# An antibody Fv against a Patescibacteria SLT domain protein

The target, a transglycosylase SLT domain-containing protein from the Patescibacteria group: MSATILVESSGKPRAFNEKSRAAGLMQIRQIALEQVREAYPHERFSNNLFNPDNNIKVGVAYLTYLVEEYEIKNHDALAVSFSSGPIKGKRFSRKPTKNEYVHRIKKMIRLLTN

The starting antibody Fv: VH: QVQLVQSGAEVKKPGESVKVSCKASGYSFLYYLIHWVRQAPGQGLEWMGWIDPGDGETQYNEKFKGRVTITADKSTSTAYMELSSLRSEDTAVYYCARLLRFTSYWGQGTTVTVSS VL: DIQMTQSPSSLSASVGDRVTITCKASQNIGEYAAWYQQKPGKAPKLLISSFGRLQSGVPSRFSGSGSGTDFTLTISSLQPEDFATYFCQQNNIDYSTFGQGTKVEIK

In silico complex, binder last:
Amino acid sequence: MSATILVESSGKPRAFNEKSRAAGLMQIRQIALEQVREAYPHERFSNNLFNPDNNIKVGVAYLTYLVEEYEIKNHDALAVSFSSGPIKGKRFSRKPTKNEYVHRIKKMIRLLTN
Amino acid sequence: QVQLVQSGAEVKKPGESVKVSCKASGYSFLYYLIHWVRQAPGQGLEWMGWIDPGDGETQYNEKFKGRVTITADKSTSTAYMELSSLRSEDTAVYYCARLLRFTSYWGQGTTVTVSS
Amino acid sequence: DIQMTQSPSSLSASVGDRVTITCKASQNIGEYAAWYQQKPGKAPKLLISSFGRLQSGVPSRFSGSGSGTDFTLTISSLQPEDFATYFCQQNNIDYSTFGQGTKVEIK
Repeated sequence: MSATILVESSGKPRAFNEKSRAAGLMQIRQIALEQVREAYPHERFSNNLFNPDNNIKVGVAYLTYLVEEYEIKNHDALAVSFSSGPIKGKRFSRKPTKNEYVHRIKKMIRLLTN
Repeated sequence: QVQLVQSGAEVKKPGESVKVSCKASGYSFLYYLIHWVRQAPGQGLEWMGWIDPGDGETQYNEKFKGRVTITADKSTSTAYMELSSLRSEDTAVYYCARLLRFTSYWGQGTTVTVSS
Repeated sequence: DIQMTQSPSSLSASVGDRVTITCKASQNIGEYAAWYQQKPGKAPKLLISSFGRLQSGVPSRFSGSGSGTDFTLTISSLQPEDFATYFCQQNNIDYSTFGQGTKVEIK
């Protein structure tokens, strides 16, 4: 979780990527919010992706969604799914390829744990 | 709200082709598979295949492989299913559907009648 | 390929009856079975999704149970609007398979 926050936003709750339109600590895209609201209708997810608690709630729910809906459990495939969508992440879990985002996550994990 | 709106009923002769459209709205079209499922009169549901609208990848039920072509147009958020070399046993209602494990949404169905 | 075998193919019941419909998968599908209701001339409607989750707006008299290969749809007290055909479904992400259907008719 912490490494994902560092890679996505560098720990900045107000971070926004103009190109992908990813927002906040976990760089949540609107598609992730759409998917978790549909999958978990009894949970409350606000539109404010710059609120730290809500951003993390949506991000954790999205990781859960990827496991439950698509059976994506591989760490690298989850990272691809988070950045590029669950269909691409599922395809990655079958045939791993180079991915800049996955490389950055792995590099950050090494820095944080060693 | 998610909607899938299909083209109207078709009457065809054996050996012809039919192309059914499915216009999606109310959700992010490129991020979900679109499935095609048919139902012959008085029969069950038969899965035909899907398309990933994001990159055009398809998967077909082997029964229909060679006769079915599924496509998508990103600019209009529309999926298409074309079935060629029609036979009388292809008479059915054809559905497009967005099928997930926790939710599903279905078009209204398109009746295709194949008769000589 | 995963086959879904549904029983019975039809049944007659009275309003207020408890109705059960079973579905057997040819392979272990965990908890990833779903149940649909279909009325004549209409598209199928999802009632119970994977993990036995009741869909929004579906009455609590509907419930789904089972895991592995054996799954059951139960209607605890049949109502007039419940006379329909019911299908089980598996969806393993690569393809979907439906049971043959169970027609529930008024006695």

The site is mostly helical. Target Glu34, Glu38, Glu68, Glu69 and Glu71 make one side acidic, while Lys88, Arg91 and Arg94 form a basic side beside Ile87. Numbering runs sequentially along each chain, without an antibody scheme. Every structure and outcome here is a computational prediction, and none comes from an assay.

## The acidic side and its neighbours

Round 1 puts aspartate in place of heavy-chain Leu100, which packs against target Glu69, and lysine in place of light-chain Tyr32, which rests on target Glu71. Predicted binding drops sharply, and no reliable pose emerges. A carboxylate beside Glu69 is probably repelled, though losing the tyrosine ring may also matter.

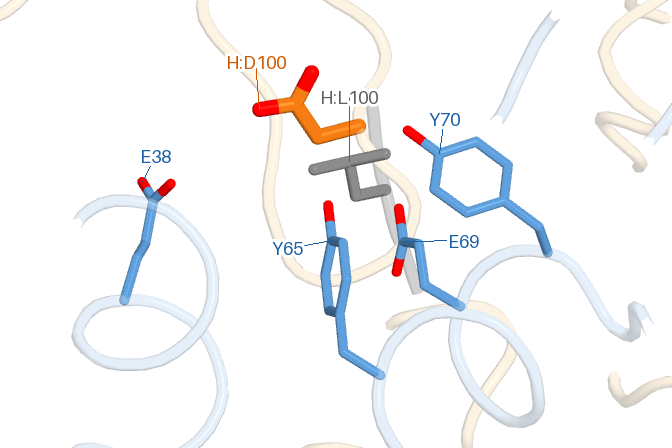
Aspartate in place of heavy-chain Leu100 near target Glu38, Tyr65, Glu69 and Tyr70, with the old side chain gray, the new one orange and the target blue. Throughout, dashed lines are the polar contacts of just the one model drawn; a bond that most other predictions lack is treated as absent in the text.

Round 2 puts phenylalanine in place of heavy-chain Tyr27, which only grazes target Glu34. The calculations indicate that this favors complex formation, and it becomes the best design so far. The new ring grazes Glu34 too, so the contacts do not explain the gain.

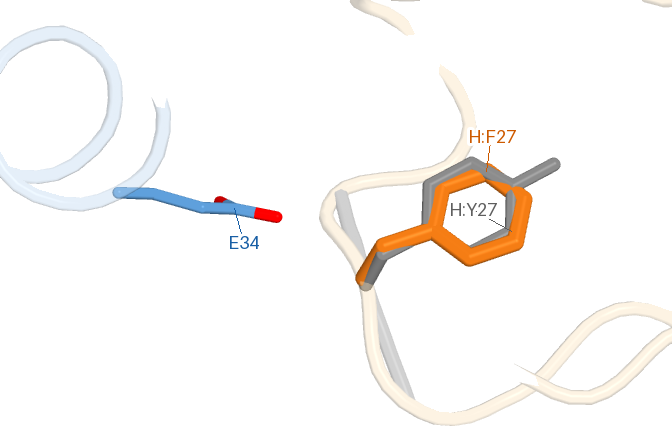
Phenylalanine in place of heavy-chain Tyr27, beside target Glu34.

Round 3 tries phenylalanine in place of heavy-chain Leu33, glutamine in place of heavy-chain Thr103 and tyrosine in place of light-chain Phe51. The old residues pack against target Ile87, Glu38 and Glu68 respectively, and the threonine also hydrogen-bonds to Glu38. This binder is predicted to bind far more weakly than the best design so far, and cannot be placed with confidence. Each replacement is larger, so crowding is plausible.

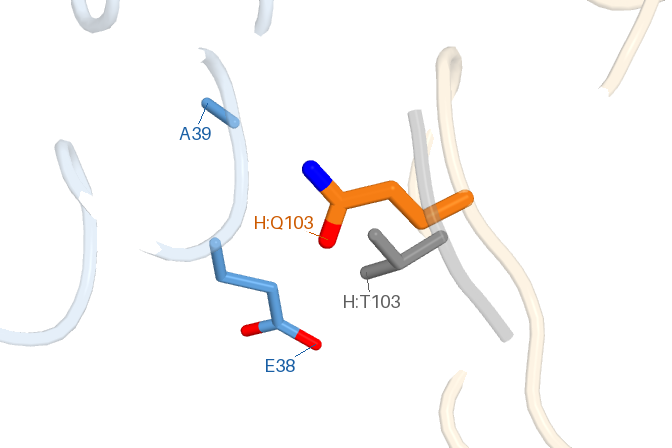
Glutamine in place of heavy-chain Thr103, near target Glu38 and Ala39.

Round 4 has asparagine in place of heavy-chain Asp55, which forms salt bridges with target Lys88 and Arg91, and serine in place of heavy-chain Arg98, the partner of target Glu38. On this prediction, binding would be much weaker, with no dependable pose. Removing complementary charges from both sides of the site is the likely cause.

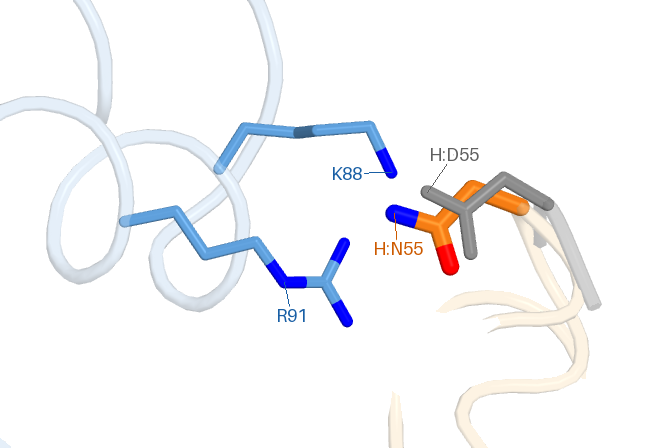
Asparagine in place of heavy-chain Asp55, laid onto the earlier pose near target Lys88 and Arg91.

Round 5 places tyrosine at heavy-chain Arg101, tryptophan at heavy-chain Phe102 and methionine at light-chain Tyr32. Both heavy-chain residues hydrogen-bond through their backbones to target Glu69. Arg101 also pairs with target Glu71, where the tyrosine rests, and Phe102 packs against target Glu68 and Glu69. For this variant, the modelled interface binds far worse and its geometry is uncertain. The lost charge and added bulk could both disturb CDR-H3.

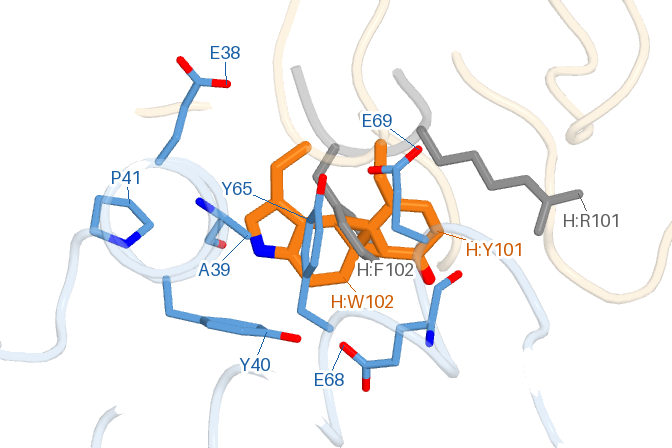
Tyrosine and tryptophan in place of heavy-chain Arg101 and Phe102, laid onto the earlier pose near target Tyr40, Tyr65, Glu68 and Glu69.

## Light-chain contacts at Arg94 and Glu71

Round 6 puts serine in place of light-chain Asp94, which forms a salt bridge with target Arg94. The predicted change in binding is a decrease. Serine makes no lasting contact, presumably because it is short and lacks the charge that attracts the arginine.

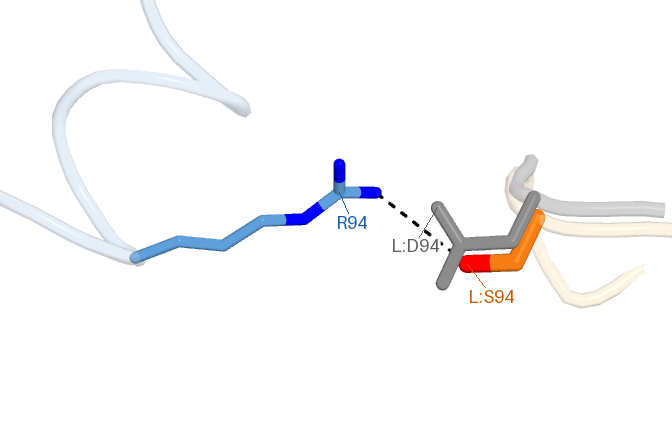
Serine in place of light-chain Asp94, near target Arg94.

Round 7 tries phenylalanine in place of light-chain Tyr32, the ring against target Glu71. The calculations find this roughly neutral for complex formation, and tyrosine stays. Phenylalanine packs against the same glutamate, suggesting that the hydroxyl adds little.

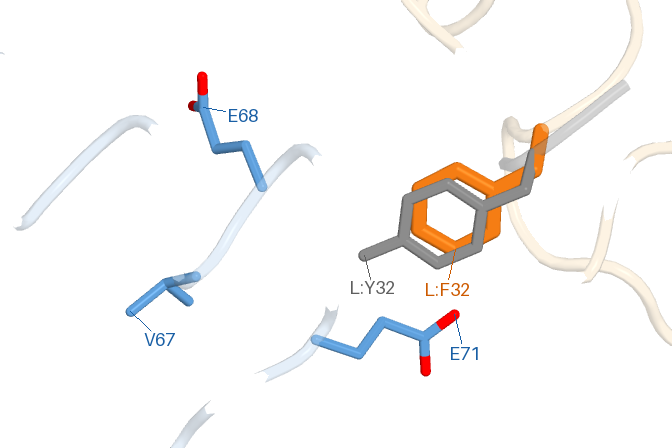
Phenylalanine in place of light-chain Tyr32, near target Val67, Glu68 and Glu71.

## The heavy-chain loops across the site

Round 8 puts arginine in place of Ser28, glutamine in place of Leu33 and tyrosine in place of Phe102, all heavy-chain. The serine hydrogen-bonds to target Glu34, the leucine covers target Ile87, and the phenylalanine lies against target Glu68 and Glu69. This binder is expected to bind more weakly than the best design so far. Arg28 does pair with Glu34 and Tyr102 hydrogen-bonds to Glu68, but Gln33 leaves Ile87. The new polar contacts may not repay the lost hydrophobic packing.

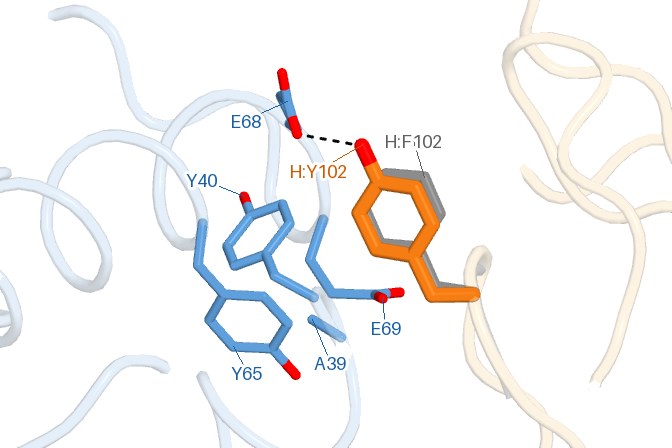
Tyrosine in place of heavy-chain Phe102, among target Ala39, Tyr40, Tyr65, Glu68 and Glu69.

Round 9 has lysine in place of heavy-chain Tyr32, which packs against target Ile31 and Gln35, and glycine in place of heavy-chain Arg101, which holds target Glu69 and Glu71. On this prediction, binding would weaken greatly, and the model finds no convincing arrangement. Glycine gives up the salt bridge and may loosen the loop, while lysine is probably a poor substitute for the ring.

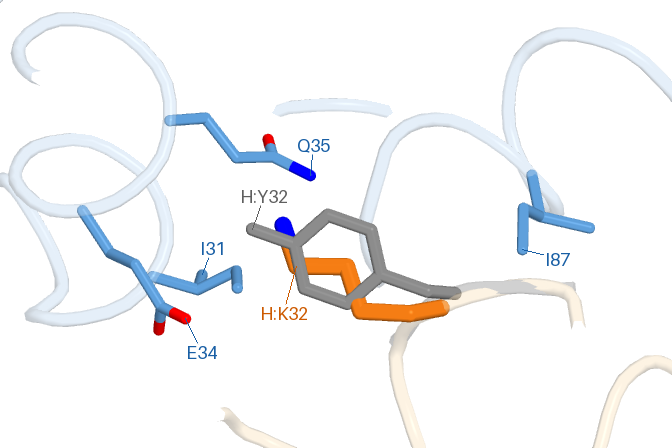
Lysine in place of heavy-chain Tyr32, laid onto the earlier pose near target Ile31, Glu34, Gln35 and Ile87.

Round 10 brings methionine in place of Tyr32, lysine in place of Leu100 and arginine in place of Phe102, all heavy-chain. The tyrosine touches target Ile31 and Gln35, the leucine target Glu69, and the phenylalanine target Glu68 and Glu69. The variant's interface is computed to bind worse. Lys100 and Arg102 form salt bridges with target Glu38 and Glu68, but Met32 keeps only Gln35, and the backbone hydrogen bond from position 102 to Glu69 disappears. Burying charges costs solvation energy, which may outweigh the new pairing.

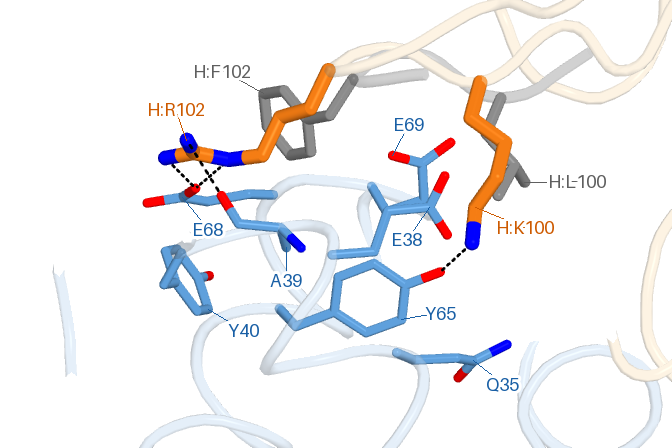
Lysine and arginine in place of heavy-chain Leu100 and Phe102, near target Glu38, Tyr65, Glu68 and Glu69.

Round 11 combines glutamine in place of heavy-chain Asp52, which touches target Ile87 and pairs with target Arg91, with serine in place of heavy-chain Arg98, the partner of target Glu38. Predicted binding falls steeply, leaving no trustworthy pose. Ser98 is shared with round 4, which casts suspicion on the lost Glu38 salt bridge without isolating it.

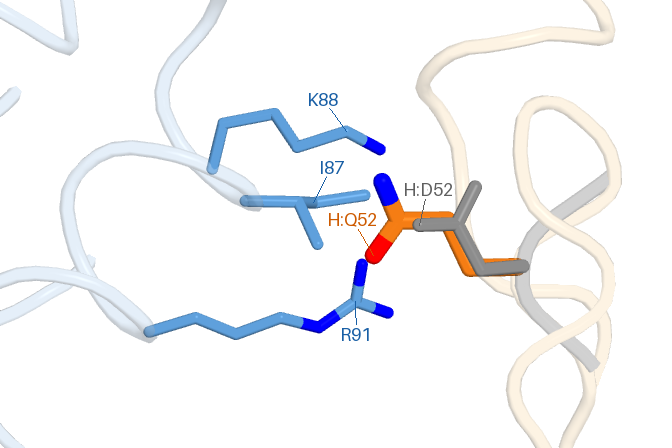
Glutamine in place of heavy-chain Asp52, laid onto the earlier pose near target Ile87, Lys88 and Arg91.

Round 12 puts tryptophan in place of heavy-chain Asp52, glutamate in place of heavy-chain Asp55 and serine in place of light-chain Glu31. Asp52 touches target Ile87, both aspartates pair with target Arg91, Asp55 also reaches target Lys88, and Glu31 has no stable contact. The calculations favor complex formation, and all three substitutions carry forward. Trp52 packs against Ile87 and Lys88, Glu55 pairs with Lys88, and Ser31 remains out of contact. A broad ring on nonpolar surface, with an acid retained nearby, could explain the gain, though the credit cannot be divided.

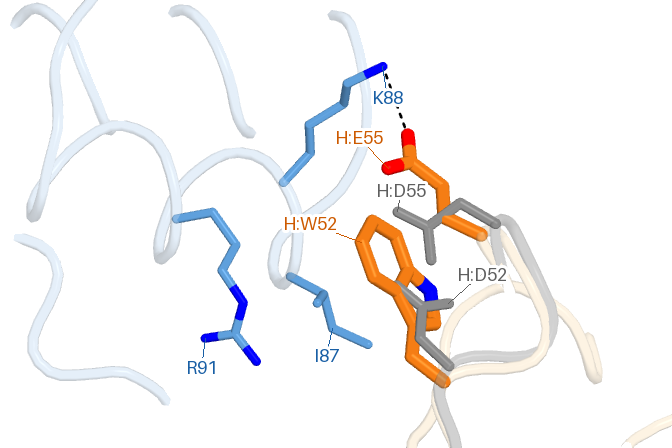
Tryptophan and glutamate in place of heavy-chain Asp52 and Asp55, against target Ile87, Lys88 and Arg91.

## Where both chains meet the target

Round 13 tries histidine in place of heavy-chain Tyr32, isoleucine in place of heavy-chain Leu33 and isoleucine in place of light-chain Tyr32. The originals pack against target Ile31 and Gln35, Ile87, and Glu71 respectively. This binder is predicted to bind much more weakly than the best design so far. His32 keeps only Gln35, neither isoleucine holds a contact, and the light-chain salt bridge to target Arg94 goes, despite some gains around target Glu68. Shape appears to matter as well as hydrophobicity.

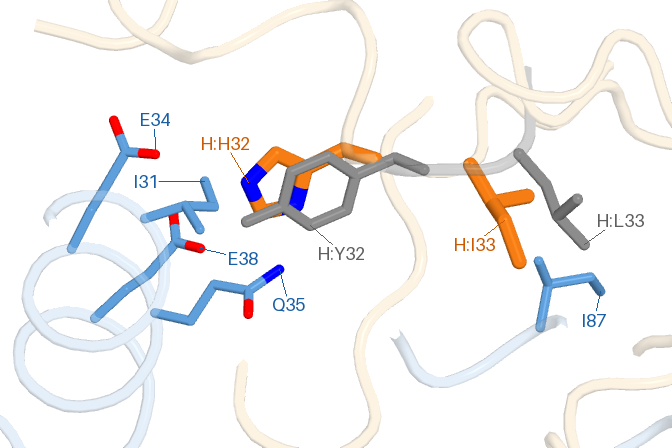
Histidine and isoleucine in place of heavy-chain Tyr32 and Leu33, near target Ile31, Gln35 and Ile87.

Round 14 has valine in place of heavy-chain Leu100 and tryptophan in place of light-chain Tyr32, which pack against target Glu69 and Glu71 respectively. On this prediction, binding would be far weaker, and the pose is unresolved. Valine may be too short, or tryptophan too large.

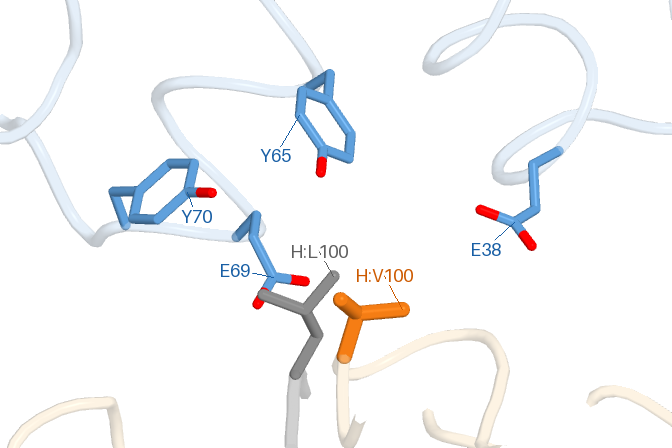
Valine in place of heavy-chain Leu100, near target Glu38, Tyr65, Glu69 and Tyr70.

Round 15 puts valine in place of light-chain Arg53, which hydrogen-bonds to the backbone of target Ala39, and tyrosine in place of light-chain Asp94, the partner of target Arg94. For this variant, the modelled interface binds worse. Val53 loses contact, while Tyr94 packs against target Lys90 and Arg91 and hydrogen-bonds to the Lys90 backbone. That apparently does not make up for removing the charged side chains.

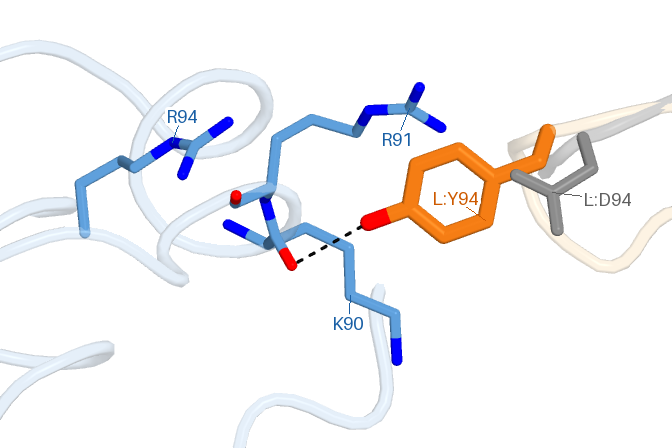
Tyrosine in place of light-chain Asp94, near target Lys90, Arg91 and Arg94.

Round 16 tries asparagine in place of light-chain Ile93, which packs against target Tyr70. Predicted binding is essentially unchanged, so isoleucine stays. Asn93 keeps that packing and adds hydrogen bonds to target Glu69, but neighbouring light-chain Asp94 loses its salt bridge. The effects may cancel.

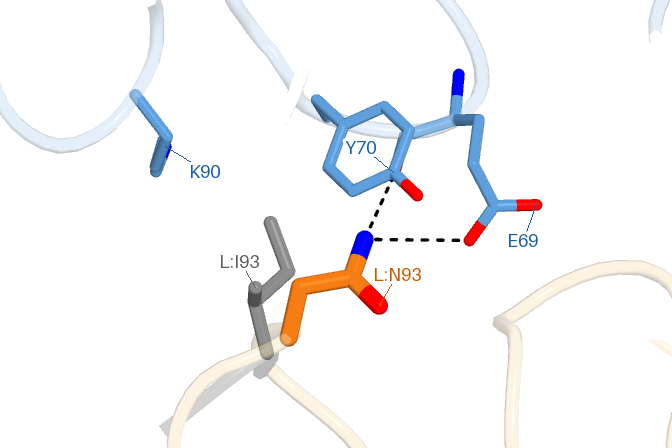
Asparagine in place of light-chain Ile93, near target Glu69, Tyr70 and Lys90.

Round 17 puts aspartate in place of heavy-chain Gly54, which has no lasting contact, and leucine in place of heavy-chain Phe102, now packed against target Glu68. The calculations indicate that the pair favors complex formation, and both are kept. Leu102 settles against target Tyr40, Tyr65 and Glu69, with a backbone hydrogen bond to Glu69, while Asp54 just brushes target Lys88. Contacts with target Ile31 and Ala39 are lost elsewhere. Leucine probably fits between the tyrosines better, although extra negative charge near the basic side may contribute.

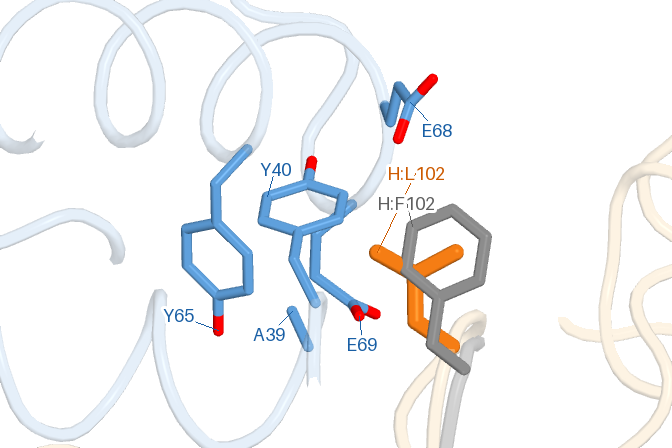
Leucine in place of heavy-chain Phe102, among target Ala39, Tyr40, Tyr65, Glu68 and Glu69.

## What this target wants

The best design overall is that of round 17: VH: QVQLVQSGAEVKKPGESVKVSCKASGFSFLYYLIHWVRQAPGQGLEWMGWIWPDEGETQYNEKFKGRVTITADKSTSTAYMELSSLRSEDTAVYYCARLLRLTSYWGQGTTVTVSS VL: DIQMTQSPSSLSASVGDRVTITCKASQNIGSYAAWYQQKPGKAPKLLISSFGRLQSGVPSRFSGSGSGTDFTLTISSLQPEDFATYFCQQNNIDYSTFGQGTKVEIK

It carries heavy-chain Phe27, Trp52, Asp54, Glu55 and Leu102, plus light-chain Ser31. Its interface is confidently modelled, and it is predicted to bind far better than the starting Fv.

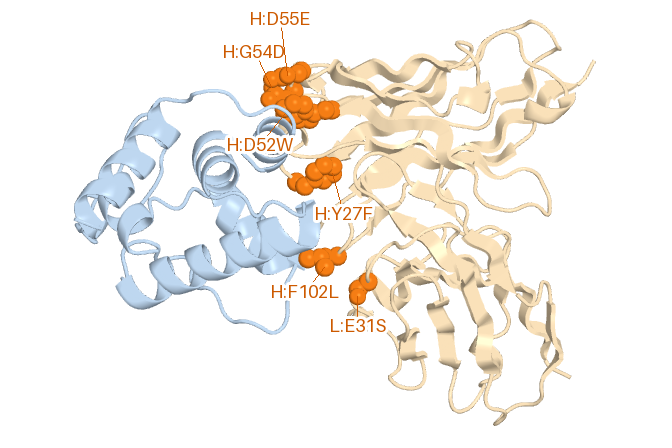
The final complex, with the target pale blue, the binder pale orange and side chains that differ from the start as orange spheres.

The predictions favor matching charge on both sides of the site. In the final model, heavy-chain Arg98 and Arg101 pair with target Glu38 and Glu71, heavy-chain Glu55 and Glu57 with target Arg91, and light-chain Asp94 with target Arg94.

Between those charges, they favor closely fitting nonpolar side chains: heavy-chain Leu33 and Trp52 on target Ile87, heavy-chain Leu100 on target Glu69, and heavy-chain Leu102 against target Tyr40 and Tyr65. Heavy-chain Tyr32 suits target Gln35, and either tyrosine or phenylalanine at light-chain 32 suits target Glu71.

They argue against removing the CDR-H3 arginines or light-chain Asp94, charging the heavy-chain packing positions 100 and 102, and reshaping heavy-chain Leu33. Most of these warnings rest on combined substitutions, so they are less certain for any one residue.